# Designing a minibinder against RuvA

The target is the Holliday junction DNA helicase RuvA from Lactobacillaceae, possibly a single domain of it: MYEFMDGKVVEVTPAYIVLLVNGIGYLIYTADPYRFEVDQDRTVRVYIYQAVSDSAMLLYGFYESADKKLFEKLINVSGIGPKSALAILAGKDRGGLISAINNKDVKFLTRFPGVGKKLRSRLSWIFKEKWRI

The starting design is a 63-residue minibinder: SRALRIVDRLSHAGYEFIIAAYNMERRGEISERTRERLVQIASRFLDELDDLEDYLEALEANQ

The binder's first helix lies across the target's Pro14, Ala15 and the helical stretch from Lys83 to Ala90. Its second helix runs past the target's Gly114 loop and brings acidic side chains to Lys117, Lys118 and Arg120. All structures and binding outcomes here are predicted rather than measured.

Every mutation is in the binder, and each mutant is compared with the working design, the best so far.

## 1. I19V, E32Y and R35W

What do these mutations do together? Predicted binding is greatly reduced, and no reliable pose emerges. The binder's Ile19 sat against the target's Ala15, Leu86, Ala87 and Ala90, while its Glu32 and Arg35 lay near the target's Lys92. No single mutation can be blamed.

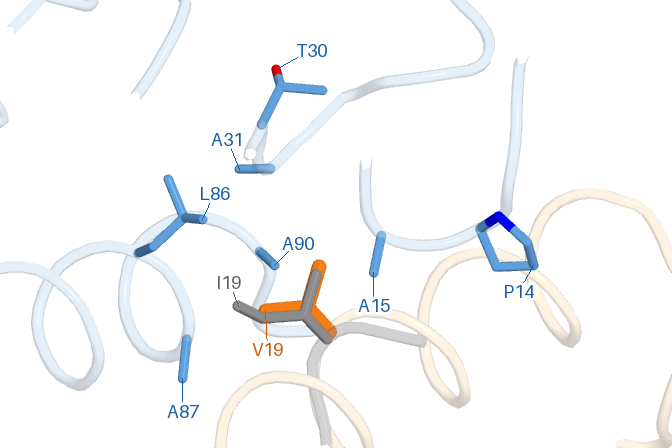
I19V near the target's Ala15, Leu86, Ala87 and Ala90, with the old side chain gray, the new one orange and target residues blue. Each close-up shows one of several predicted models, with close polar atoms joined by dashes; only those that persist from model to model count as bonds in the text.

## 2. I19K

Can lysine replace Ile19? Predicted binding is sharply reduced, with no dependable pose. Isoleucine rests on a nonpolar patch of the target, where a long, charged side chain would probably lose its water without gaining a partner.

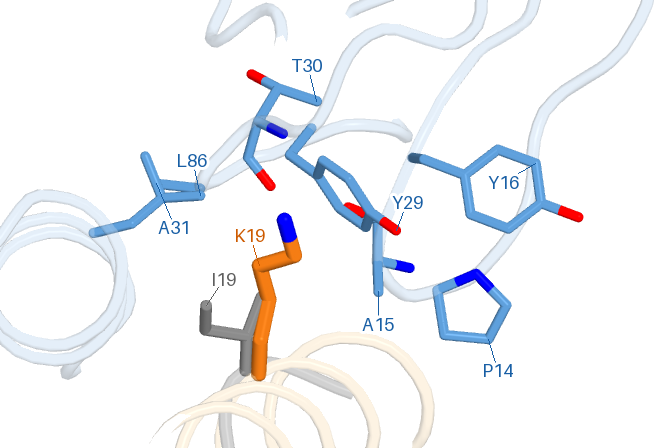
I19K laid onto the earlier design's pose, near the target's Pro14, Ala15 and Leu86.

## 3. E16M

How does methionine fare at position 16? Predicted binding is improved. Glutamate touched the target's Ala15, whereas methionine lies against its Tyr29 and Lys83. A flexible, nonpolar chain plausibly suits the aromatic ring and the lysine's hydrocarbon stem. The binder's Glu25 salt bridge and Ser43 hydrogen bond disappear, but so does the like-charge pairing of its Arg35 with the target's Lys92. This mutant becomes the working design.

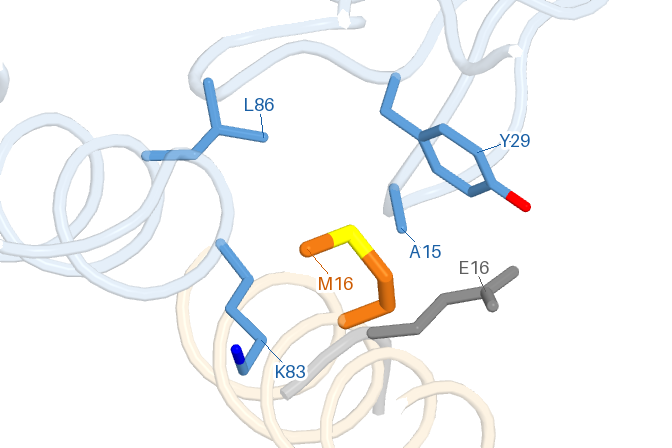
E16M with the target's Ala15, Tyr29, Lys83 and Leu86.

## 4. R5L, I19F and D50Y

What follows from these three mutations? Predicted binding is greatly reduced, and the binder has no trustworthy placement. Its Arg5 had touched the target's Ser55, and its Asp50 had no consistent partner. Phenylalanine may be too bulky for the patch beneath position 19, though this mutant does not isolate it.

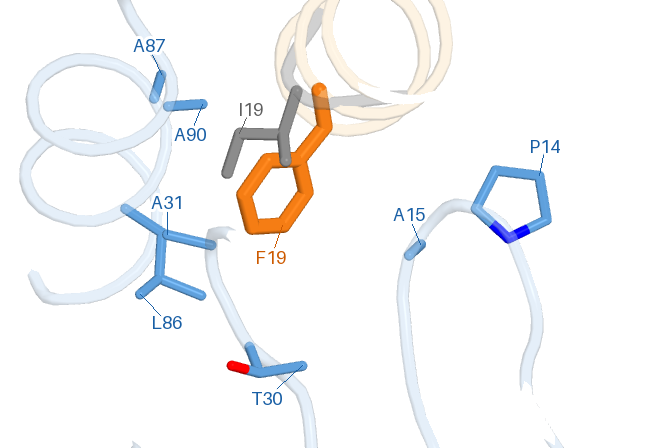
I19F near the target's Ala15, Leu86, Ala87 and Ala90.

## 5. E29L

Does leucine in the binder's loop matter? Predicted binding is essentially unchanged. Neither side chain keeps contact with the target, so the added hydrophobicity apparently has nothing to act on. Glu29 stays.

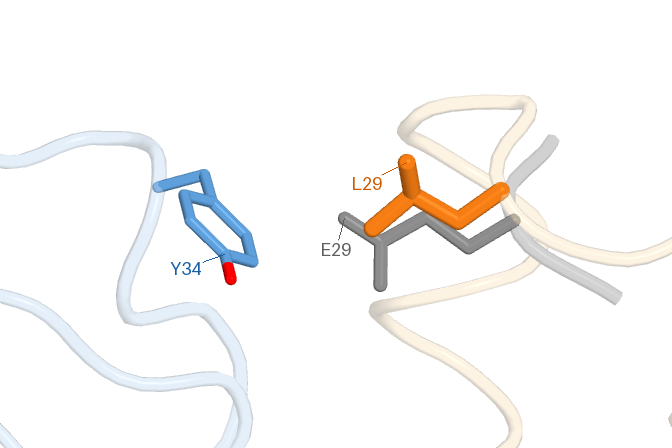
E29L with the target's Tyr34.

## 6. M16E, N23E and S43N

What happens with this combination? Predicted binding is heavily reduced, leaving no credible pose. The binder's Asn23 had hydrogen-bonded to the target backbone at Pro14 and Ala31 and nestled against Pro33 and Tyr34. Glutamate lacks asparagine's amide donor, which makes N23E a suspect. However, Met16 is also lost, and Ser43, which grazed the target's Gly114 loop, is enlarged.

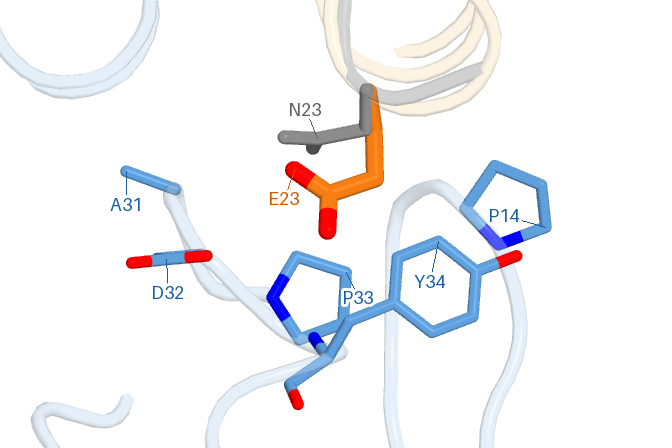
N23E laid onto the earlier design's pose, near the target's Pro14, Ala31, Pro33 and Tyr34.

## 7. H12N

How does asparagine compare with His12? Predicted binding is about the same. Histidine touched the target's Tyr29, Leu58 and Lys83 and hydrogen-bonded to Tyr60, while asparagine keeps only Lys83. New contacts from the binder's Tyr22 and Glu25 to the target's Lys92 may compensate. The working design retains His12.

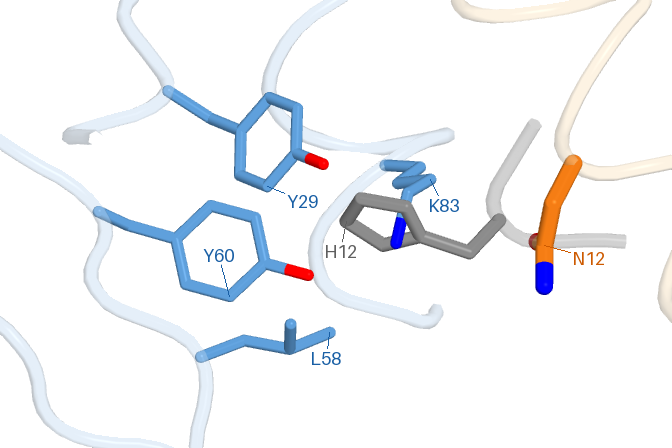
H12N with the target's Tyr29, Leu58, Tyr60 and Lys83.

## 8. D8N, R26M and V39A

What is the effect of this set? Predicted binding is reduced. The binder loses the Asp8 salt bridge to the target's Lys83 and the Arg26 hydrogen bond to the target's Ala90 backbone. Position 39 only skims the target's Pro113 loop with either side chain. The polar losses are a plausible cause, but their shares are unknown.

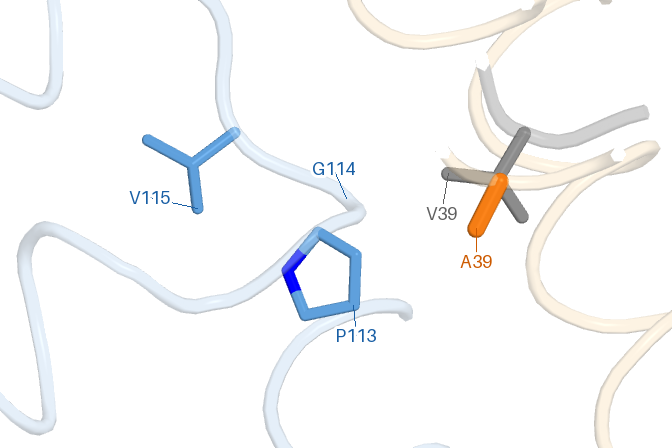
V39A beside the target's Pro113, Gly114 and Val115.

## 9. S11Q, A20S and M24L

How do these first-helix mutations fare? Predicted binding is improved. In the binder, Gln11 has no lasting target contact, Ser20 only brushes the target's Pro14 and Ala15, and Leu24 rests on Pro14 as methionine did. The binder's His12 gains a hydrogen bond to the target's Tyr29, while Asp8 loses its salt bridge. These contacts do not clearly explain the gain. All three mutations enter the working design.

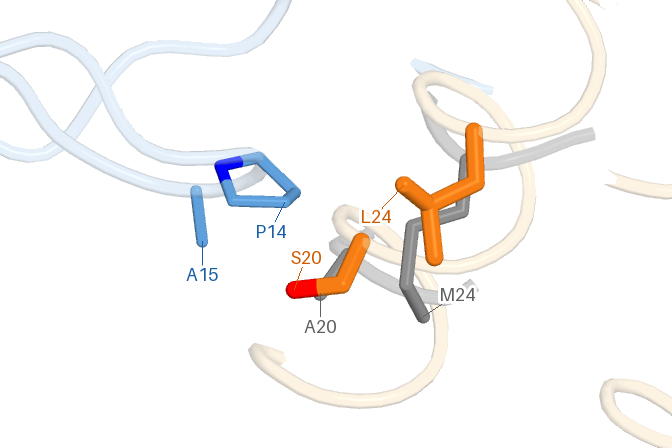
A20S and M24L beside the target's Pro14 and Ala15.

## 10. Y15F, I19R and E57M

Where do these mutations lead? Predicted binding is greatly reduced, without a convincing pose. Arginine puts a charge on the nonpolar patch, as lysine did, and is the likeliest cause. It is not isolated, since the binder also loses the hydroxyl of Tyr15, beside the target's Lys83 and Ser84, and the charge of Glu57, near the target's Lys118.

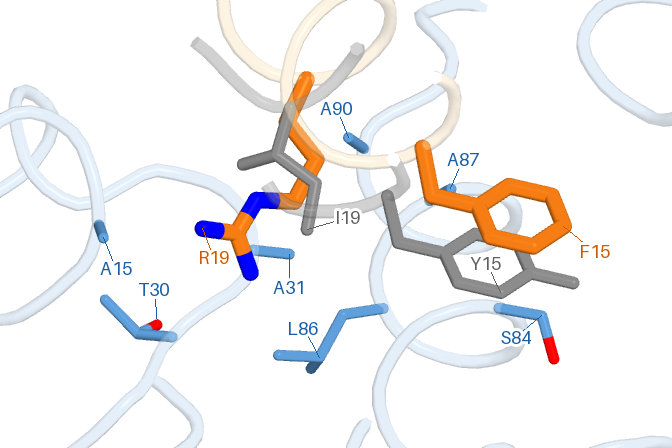
I19R and Y15F near the target's Ala15, Ser84, Leu86, Ala87 and Ala90.

## 11. D8P, D51I and D54I

What comes of replacing these aspartates? Predicted binding is reduced. The binder's Asp51 and Asp54 had formed salt bridges with the target's Lys117 and Lys118. Ile51 finds no partner, and Ile54 shifts to the target's Ser121 and Arg122. This basic surface probably prefers acids, although proline may also disturb the first helix.

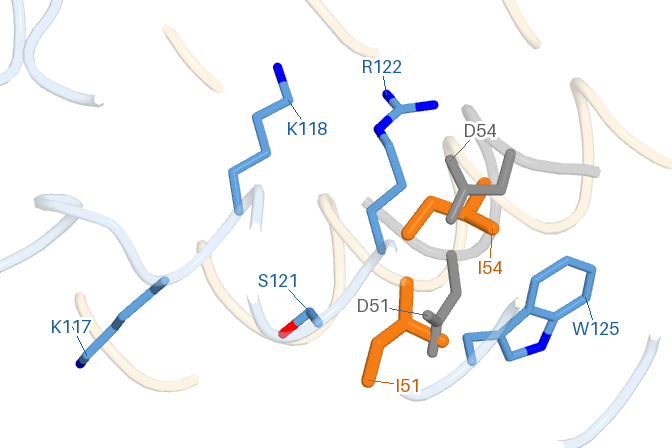
D54I and D51I near the target's Lys117, Lys118, Ser121 and Arg122.

## 12. I19V

What does valine do alone at position 19? Predicted binding is improved. Like isoleucine, it touches the target's Ala15, Leu86, Ala87 and Ala90. The binder also regains contacts from Arg5 to the target's Ser55 and from Asp8 to Lys83, though His12 loses its hydrogen bond to Tyr29. A smaller nonpolar side chain may let the helix settle better. Val19 joins the working design, and its presence in the first mutant seems unlikely to explain that loss.

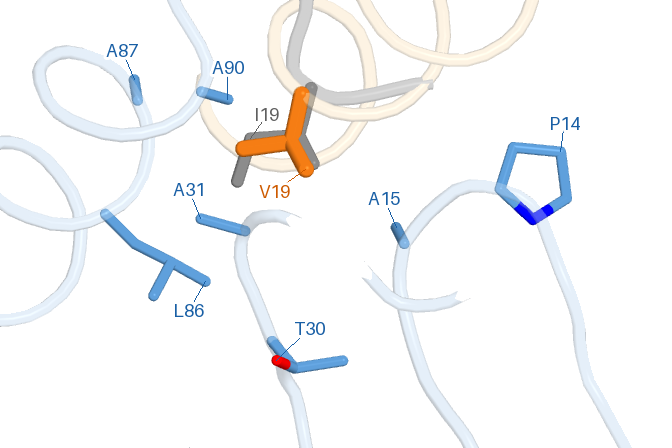
I19V with the target's Ala15, Leu86, Ala87 and Ala90.

## 13. E48D

Does a shorter acid at position 48 make a difference? Predicted binding is effectively unchanged. The charge is conserved, and neither version of this second-helix residue engages the target. Glu48 remains.

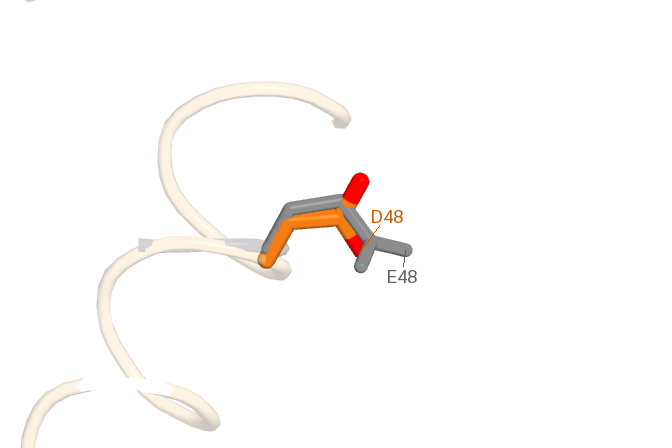
E48D, with no target residue close enough to be drawn.

## 14. S20A

What if position 20 returns to alanine? Predicted binding is about the same. Both small side chains sit against the target's Pro14, so the hydroxyl appears dispensable. The ninth mutant's gain therefore more likely came from S11Q or M24L. Ser20 is kept.

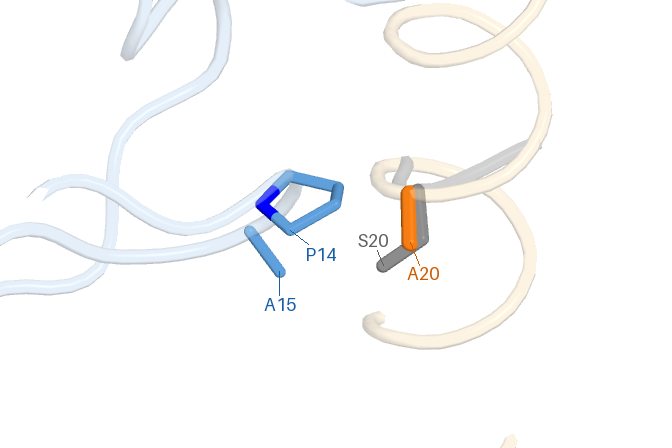
S20A beside the target's Pro14 and Ala15.

## 15. Y15R

Can arginine stand in for Tyr15? Predicted binding is drastically reduced, and no reliable pose remains. The tyrosine ring lay across the target's Lys83, Ser84 and Ala87. Arginine removes that broad packing surface and may be repelled by Lys83.

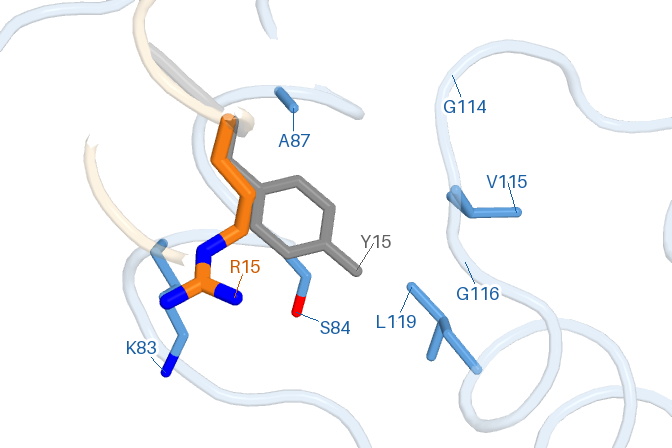
Y15R laid onto the earlier design's pose, near the target's Lys83, Ser84, Ala87 and Val115.

## 16. R35W

How does tryptophan alone fare at position 35? Predicted binding is reduced. Tryptophan packs against the target's Lys92, removing a like-charge pairing, and the binder's Arg26 gains a salt bridge to the target's Asp32. These seemingly favorable contacts do not account for the decline. Arg35 stays.

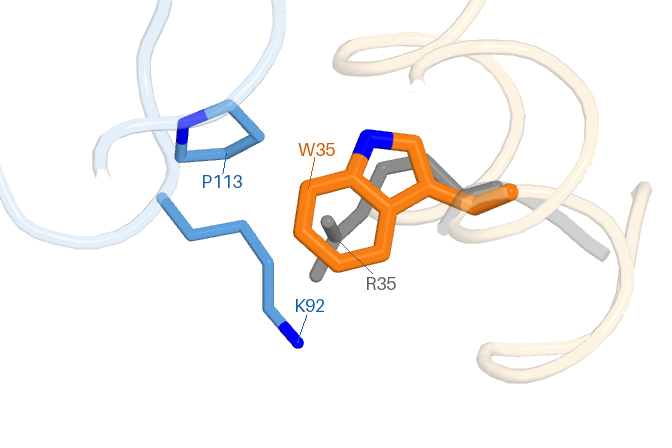
R35W with the target's Lys92 and Pro113.

## The resulting design

The best design is the twelfth mutant, which carries S11Q, E16M, I19V, A20S and M24L. Its predicted binding is greatly improved over the start, and its interface is modelled with confidence.

Its sequence is: SRALRIVDRLQHAGYMFIVSAYNLERRGEISERTRERLVQIASRFLDELDDLEDYLEALEANQ

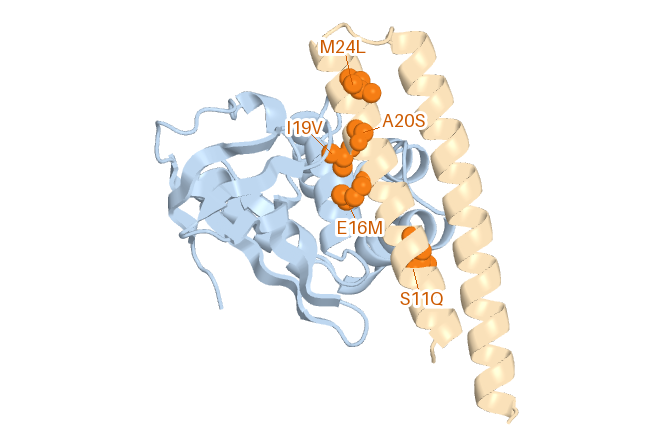
The whole final complex, with the target pale blue, the binder pale orange and side chains that differ from the start as orange spheres.

## What this target wants

The predictions favor a nonpolar core on the binder's first helix. Position 19 suits a compact hydrophobic side chain, with valine ahead of isoleucine, against the target's Ala15, Leu86, Ala87 and Ala90. Position 15 favors tyrosine over arginine, and position 16 favors methionine over glutamate beside the target's Tyr29 and Lys83.

Polar contacts surround this core, though the evidence for them comes from combined mutations. The predictions favor keeping the binder's Asn23 and Arg26 for hydrogen bonds to the target backbone, and acids such as Asp51 and Asp54 facing the target's Lys117 and Lys118. Binder positions 12, 20, 29 and 48 tolerate the substitutions tried.

The predictions argue against positive charge at binder positions 15 and 19, tryptophan at 35 and, less certainly, a bulky ring at 19.